Q: The target is a DUF2622 domain-containing protein from Winslowiella, possibly just one domain of it: MANFTVRIELNQATYDDLERLHDLLLAAGYSNLIEDISGTRFYLPLKEYVLASNSSAQQVLKQVERIAASVRPDPKILVTEAVSRCWLLAER

The starting binder is an antibody Fv: VH: QVQLQESGPGLVKPSETLSVTCTVSGGSIENGLYYWGWIRQPPGKGLEWIGSINVYGTTYYNPSLKSRVTISVDTSKNQFSLKLSSVTAADTAVYYCARLQGYLDENGDPEEIYFADHWGQGTLVTVSS VL: DIQMTQSPSTLSASVGDSVTITCRASQSISSYLAWYQQKPGKAPKLLIYKASTLQSGVPSRFSGSGSGTEFTLTISSLQPDDFATYYCQQYDSYPLTFGQGTKLEIK

Backbone model:
């Protein structure tokens, strides 16, 4: 089980596009919340999502590309398999 | 399509606290894209922005009111609320909640200064003994 | 605070006319201006943002122009549904401020 951070940018997106992308990613198991060891959840910055998965980074990238391209063509995507993460973010 | 609905008591006594809640449906406060705001209109008068909040807890208040204003979010109910303390007859108004958006740049980044693209129906709050 | 001054306060016109409403800012607001329409007993409705961009679903007979300190809303070929009060609003800096309104009445 690996932890992934995903950053997505859509070209010339509308607010409706960004809402649709958000909903599709949540439906696919991604989250805009990151959880600490106590179970406290924090909001990620806009354009960032997390996933815990047995998939490879390349498989995660392919899935995210399919989702994002269904909303707007030519998305910019970065998938990172995290070794560790530290943050200063707003608590949910 | 997003819908906003104000609720709260229509009558408040002077010196007490005015409280109004906005329920958001057809959209989520938690996606982080929008500010959520309060605007009021005294009967027969113009519009006054009261303040706004986002899901992260960032607030902006009108300096003319800021000592008396608290805006808060309840993400579990998809709601945000206004409290205005120490009210007088001058606070009698229709209170509107609104979804606020800024201009999106070419990369989909919203500006942090905004206009209201959706409004609730408004609720009249009268301050009277 | 940026003061927004609308003119005229009241405007009488007939169906089919074209009208122009002016909004003046006390300092430059670049193009960060929105226009709203409000009918009696109803909430305001967004017409235009970024001075000239038409909100989705708003008829093309509405148009906005201007930058800096002077802005106009033009309504061509007035329809009965257009008789309402119009407000401008700046969003260049906090606090967000509105003009006093222009009431468009049927002649």
């Amino acid at each position: 089980m690996a932890n992934f951070t995903v950053r997505i940018e859509l070209n010339q997106a509308t607010y409706d596009d960004l809402e649709r992308l958000h909903d599709l990613l949540l439906a696919a198991g991604y989250s805009n919340l990151i959880e600490d060891i106590s179970g406290t959840r924090f909001y990620l910055p806009l354009k960032e999502y997390v996933l815990a998965s047995n998939s490879s980074a390349q498989q995660v990238l392919k899935q995210v590309e399919r989702i994002a391209a269904s909303v707007r063509p030519d998305p910019k995507i970065l998938v990172t398999e995290a070794v560790s993460r530290c943050w200063l973010l707003a608590e949910r | 399509q997003v819908q906003l609905q104000e609720s709260g008591p229509g009558l408040v006594k002077p010196s007490e606290t005015l409280s109004v809640t906005c329920t958001v449906s057809g959209g989520s406060i938690e996606n982080g894209l929008y500010y959520w705001g309060w605007i009021r209109q005294p009967p027969g008068k113009g519009l006054e922005w009261i303040g706004s909040i986002n899901v992260y807890g960032t607030t902006y208040y009108n300096p003319s009111l800021k000592s008396r204003v608290t805006i808060s979010v309840d993400t579990s109910k998809n709601q945000f609320s206004l409290k205005l303390s120490s009210v007088t007859a001058a606070d009698t108004a229709v209170y509107y909640c609104a979804r606020l958006q800024g201009y999106l740049d070419e990369n989909g980044d919203p500006e942090e200064i905004y206009f209201a693209d959706h409004w609730g129906q408004g609720t009249l709050v009268t301050v009277s003994s | 605070d940026i003061q927004m001054t609308q003119s005229p306060s009241t405007l009488s016109a007939s169906v089919g006319d074209s009208v122009t409403i002016t909004c003046r800012a006390s300092q430059s607001i670049s193009s960060y201006l929105a226009w709203y329409q409000q009918k009696p007993g109803k909430a305001p409705k967004l017409l235009i943002y970024k001075a000239s961009t038409l909100q989705s679903g708003v008829p093309s007979r509405f148009s906005g122009s201007g930058s800096g300190t002077e802005f106009t809303l033009t309504i061509s070929s007035l329809q009965p549904d257009d008789f309402a009060t119009y407000y401008c609003q700046q969003y260049d800096s906090y606090p967000l401020t509105f003009g006093q309104g222009t009431k468009l009445e049927i002649k």

Where do they meet?

A: The heavy-chain loops cover the target's helical Tyr15, Leu18, Glu19 and His22, strand residue Tyr43, and loop residues including Gln12, Leu46 and Lys47. Binder residues carry H: or L:, numbered sequentially along each chain; target residues have no prefix. All structures and binding outcomes here are computed, not measured. Each variant is compared with the parent, the best design so far.

Q: In CDR-H2, H:Tyr56 rests against Tyr43 and Ala90; in CDR-H3, H:Gly102's backbone hydrogen-bonds to Tyr15. What does H:Y56F/H:G102V do?

A: Predicted binding is much weaker. No reliable pose emerges, so contacts cannot explain it.

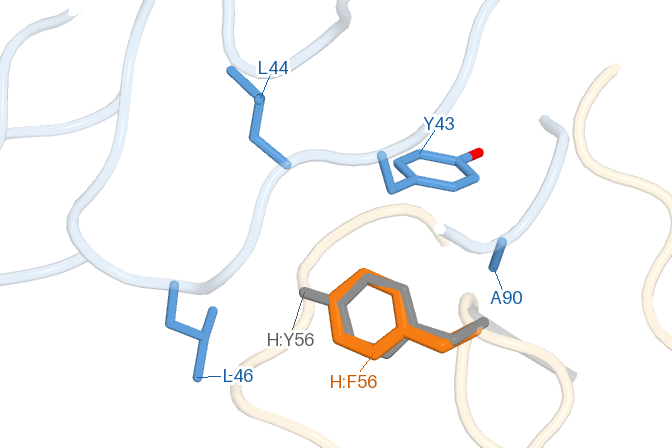
H:Y56F near Tyr43 and Ala90, with the old side chain gray, the new one orange and target residues blue. These views use one predicted model apiece and draw its polar contacts as dashes; some don't hold up in repeat predictions, and the text doesn't count them.

Q: In CDR-H1, H:Asn31 touches His22 and hydrogen-bonds to Glu19, while H:Leu33 contacts Tyr15, Leu18 and Glu19. CDR-H3's H:Arg99 salt-bridges Glu19. What about H:N31V/H:L33F/H:R99D?

A: That is a large predicted loss. Valine and phenylalanine keep the packing, but both polar links to Glu19 disappear. Replacing a positive charge with a negative one near that glutamate probably contributes.

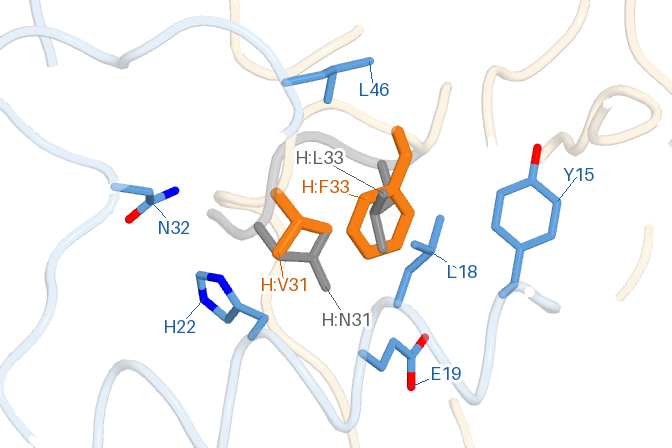
H:L33F and H:N31V beside Tyr15, Leu18, Glu19 and His22.

Q: H:Val55 leans on Tyr43, and H:Asp109 pairs with Lys47. How does H:V55M/H:D109W fare?

A: Predicted binding is reduced. Methionine keeps Tyr43; tryptophan reaches Arg7, Leu46 and Lys47 and hydrogen-bonds to Glu9. The added contacts may not repay the lost salt bridge and several lost CDR-H1 contacts.

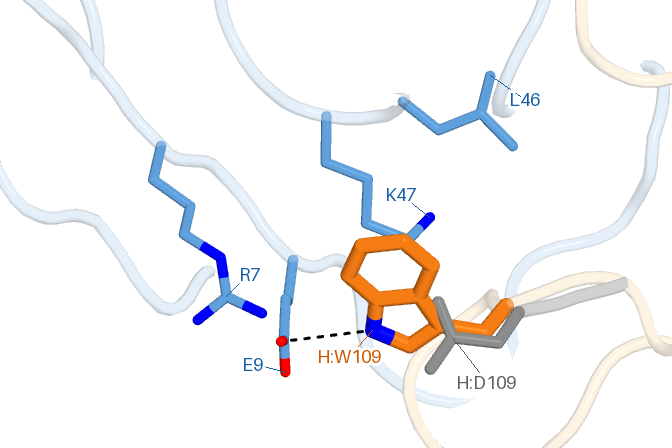
H:D109W among Arg7, Glu9, Leu46 and Lys47.

Q: H:G32Y/H:Y56F/H:R99H changes a glycine grazing Leu46, the tyrosine on Tyr43 and Ala90, and the arginine paired with Glu19. What happens?

A: It is expected to be a far weaker binder. The new tyrosine meets Leu46, but phenylalanine loses Ala90. Histidine, shorter than arginine and mostly neutral, forms no salt bridge, a plausible part of the cost.

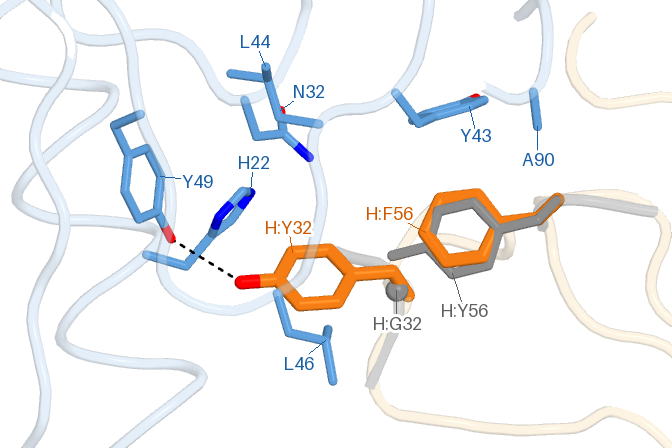
H:Y56F and H:G32Y near Tyr43, Leu46 and Ala90.

Q: And H:L33F/H:N107S? The leucine sits on Tyr15, Leu18 and Glu19, and the asparagine's backbone bonds to Lys47.

A: The pair is predicted to impair binding. Serine preserves that bond. Phenylalanine trades Glu19 for Leu46, and H:Glu30 loses its backbone bond to Asn32, so the larger ring may shift CDR-H1.

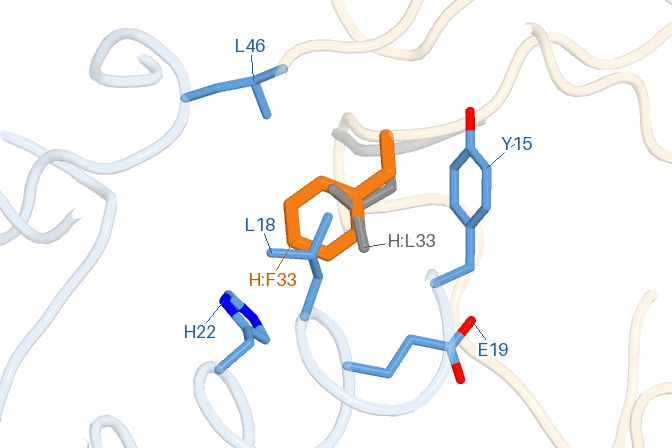
H:L33F against Tyr15, Leu18 and Leu46.

Q: H:N31T/H:I113P replaces the asparagine contacting Glu19 and His22, plus a CDR-H3 isoleucine with no stable target contact. What results?

A: Predicted binding is improved, and this becomes the parent. Threonine keeps His22 without the Glu19 hydrogen bond, which seems dispensable. The new proline stays off the target, but H:Pro110 now reaches Tyr15. A stiffer loop might explain that, though neither swap is isolated.

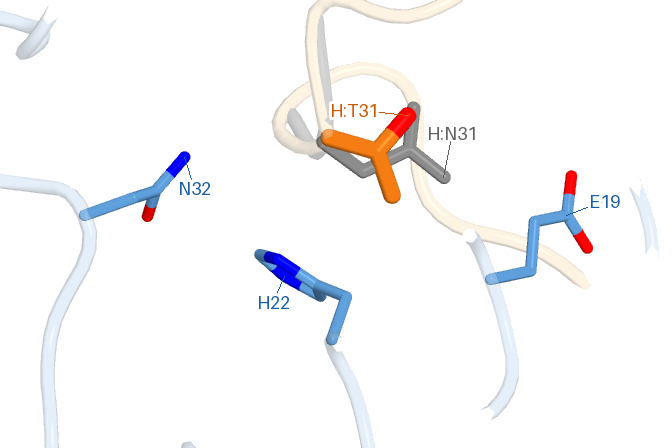
H:N31T near Glu19, His22 and Asn32.

Q: Within CDR-H3, H:Gly108 only brushes Leu18 and Lys47, while H:Tyr103 and H:Ala116 lack steady contacts. What about H:Y103D/H:G108D/H:A116F?

A: A predicted gain, so all three carry forward. H:Asp108 nestles against Gln12 and Ala13 and hydrogen-bonds to their backbone; carboxylates suit exposed loop amides. That is the visible candidate, although the other two, still out of contact, could help indirectly.

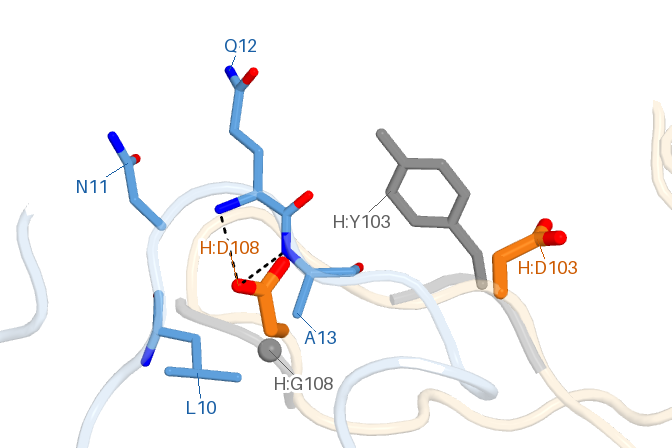
H:G108D and H:Y103D, with the target loop from Leu10 to Ala13.

Q: H:Gln101 and H:Gly102 both engage Tyr15, and H:Asp108 holds Gln12 and Ala13. What does H:Q101M/H:G102F/H:D108L do?

A: Predicted binding is greatly reduced. Methionine and phenylalanine retain their Tyr15 contacts, but H:Pro110 loses its own. Leucine's side chain cannot hydrogen-bond and leaves the target, probably removing an anchor.

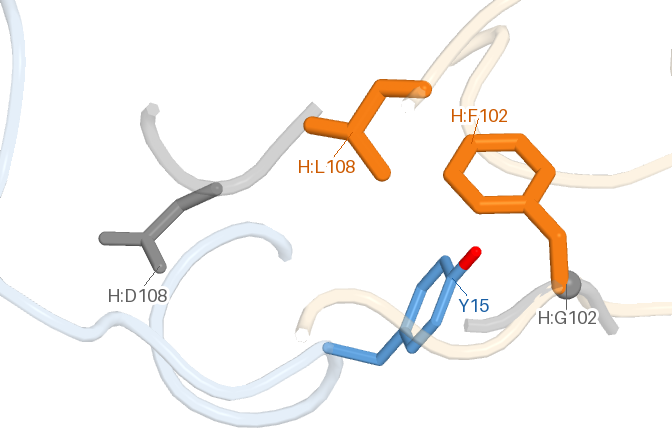
H:D108L and H:G102F with Tyr15, the old binder superimposed on the new pose.

Q: H:R99K/H:N107W/H:P110A alters the partners of Glu19 and Lys47, plus the proline on Tyr15 and Leu46. How does it compare?

A: It is expected to be a weaker binder. Tryptophan keeps the backbone bond and adds Glu9, Leu10, Asn11 and Lys76, but H:Asp108's hydrogen bonding shifts to Leu10. Alanine scarcely reaches Tyr15. Lysine loses Glu19, suggesting that arginine's reach and shape matter beyond charge.

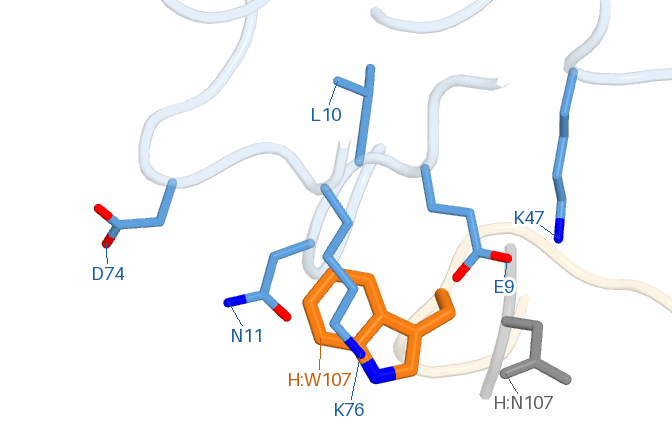
H:N107W beside Glu9, Leu10, Asn11 and Lys76.

Q: What about H:Y60H/L:Y32K/L:D92N, in CDR-H2, CDR-L1 and CDR-L3? None of the old residues steadily touches the target.

A: Predicted binding is stronger, making this the parent. The replacements make no steady contact either, leaving the gain unexplained.

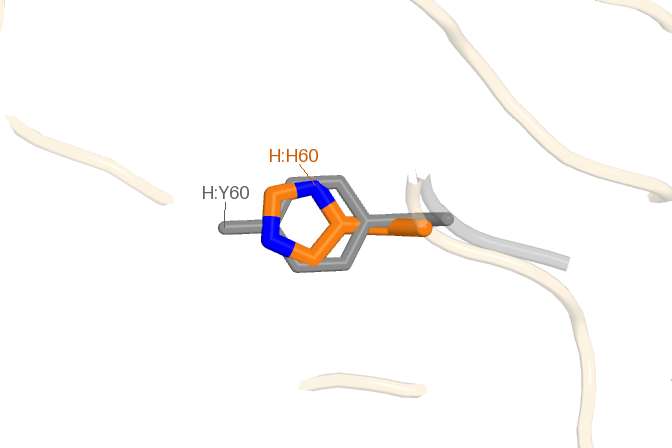
H:Y60H, with no target residue close enough to draw.

Q: H:Leu33 now contacts Tyr15, Leu18, Glu19 and Leu46; H:Asp108 holds Gln12 and Ala13; H:Pro110 meets Tyr15 and Leu46. What does H:L33K/H:D108L/H:P110F give?

A: A large predicted loss, without a trustworthy pose. A charge in a mostly hydrophobic patch, lost hydrogen bonds and added bulk are all possible causes.

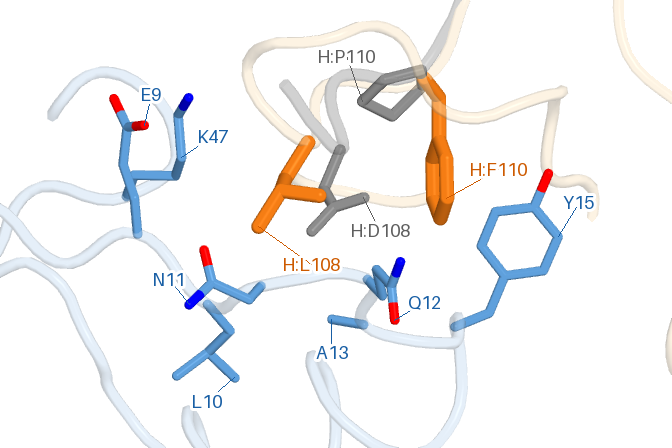
H:D108L and H:P110F, with Gln12, Ala13, Tyr15 and Lys47.

Q: And H:E106D/L:S93D, where neither residue has a stable contact in this parent?

A: Predicted binding is essentially unchanged, so the parent stays. Neither aspartate engages the target.

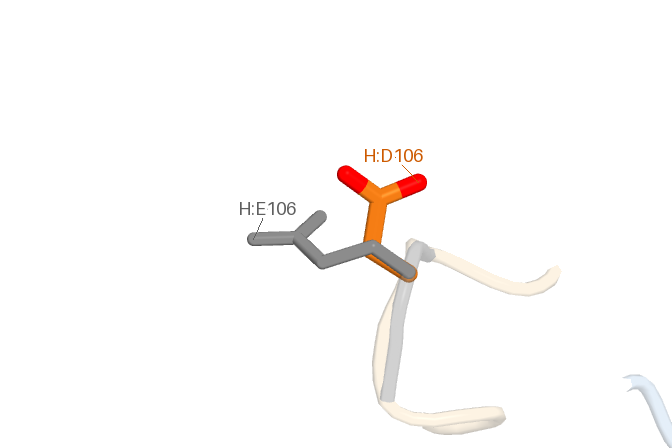
H:E106D, with no target residue near enough to show.

Q: H:Glu30 salt-bridges Arg92 and hydrogen-bonds to Tyr43 and Asn32. H:Val55 touches Tyr43, and H:Asn107 bonds to Lys47. What about H:E30R/H:V55M/H:N107D?

A: These swaps are predicted to impair binding severely. Methionine and aspartate keep the old contacts. Arginine bonds to Ser31 and Asn32 but abandons Tyr43 and Arg92, plausibly repelled by the latter.

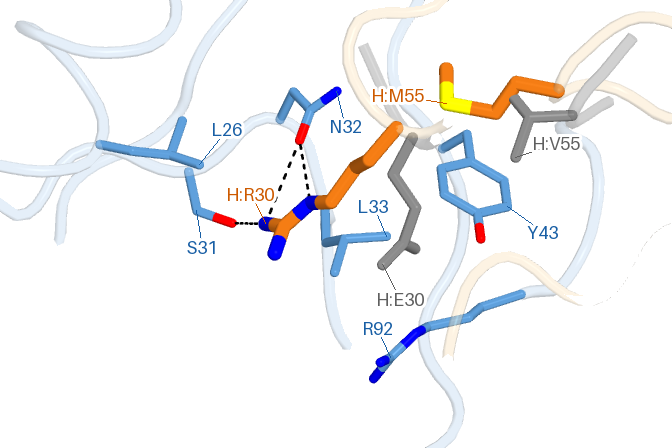
H:E30R and H:V55M around Ser31, Asn32, Tyr43 and Arg92.

Q: H:Gly32 grazes Leu46, H:Tyr56 covers Tyr43 and Ala90, and H:Leu104 meets Thr14, Tyr15 and Leu18. How does H:G32P/H:Y56S/H:L104I fare?

A: Predicted binding is far weaker. Proline gains His22 and Leu46, but neighboring H:Glu30 and H:Thr31 lose contacts, suggesting a distorted loop. Serine hardly reaches the tyrosine's partners, and isoleucine misses Leu18.

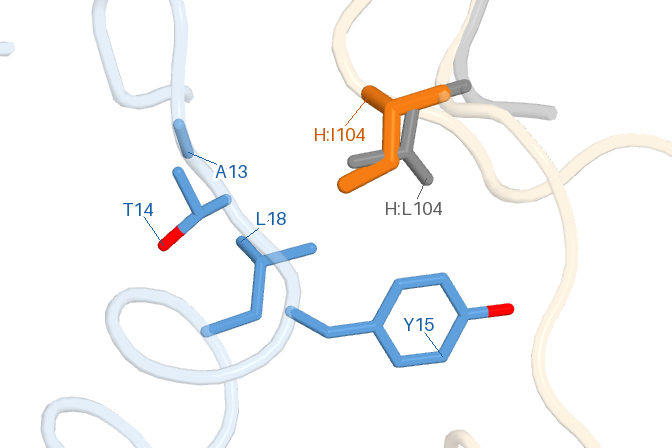
H:L104I beside Thr14, Tyr15 and Leu18.

Q: H:V55Q/H:Y56S/H:P110L replaces both CDR-H2 residues on Tyr43, plus the proline on Tyr15 and Leu46. What follows?

A: Predicted binding is sharply reduced. Those contacts persist, but position 56 loses Ala90. Small or polar side chains probably cover Tyr43's ring less well, and losing proline may loosen CDR-H3.

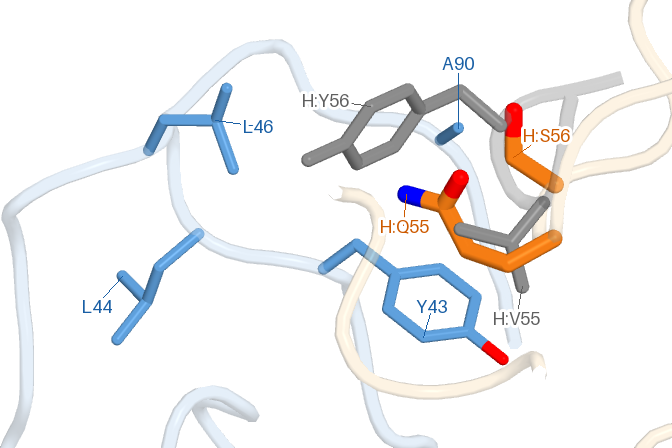
H:Y56S and H:V55Q near Tyr43 and Ala90.

Q: Which design is best overall?

A: The one carrying H:N31T/H:Y60H/H:Y103D/H:G108D/H:I113P/H:A116F/L:Y32K/L:D92N. It has a confidently modelled interface and much stronger predicted binding than the start: VH: QVQLQESGPGLVKPSETLSVTCTVSGGSIETGLYYWGWIRQPPGKGLEWIGSINVYGTTHYNPSLKSRVTISVDTSKNQFSLKLSSVTAADTAVYYCARLQGDLDENDDPEEPYFFDHWGQGTLVTVSS VL: DIQMTQSPSTLSASVGDSVTITCRASQSISSKLAWYQQKPGKAPKLLIYKASTLQSGVPSRFSGSGSGTEFTLTISSLQPDDFATYYCQQYNSYPLTFGQGTKLEIK

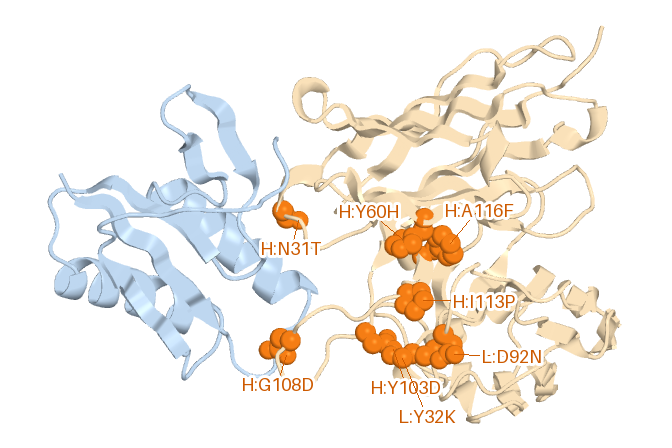
The final complex, target pale blue and binder pale orange, with changed side chains as orange spheres.

Q: What does this target want from a binder?

A: The predictions favor hydrophobic packing supported by matched charges. H:Leu33, H:Tyr34, H:Leu104 and H:Pro110 gather around Tyr15, with H:Gln101 and H:Gly102 alongside. Tyr43 takes compact H:Val55 and aromatic H:Tyr56, and His22 takes small H:Thr31. Glu19 pairs with H:Arg99, Arg92 with H:Glu30 and Lys47 with H:Asp109, while H:Asp108 bonds to the backbone of Gln12 and Ala13.

They disfavor breaking those salt bridges, making position 108 hydrophobic, replacing H:Gly32, H:Gly102 or H:Tyr56, and adding bulk merely to touch more residues. Positions outside the contact surface are worth exploring too. Because every variant combines swaps, these single-position preferences remain inferences.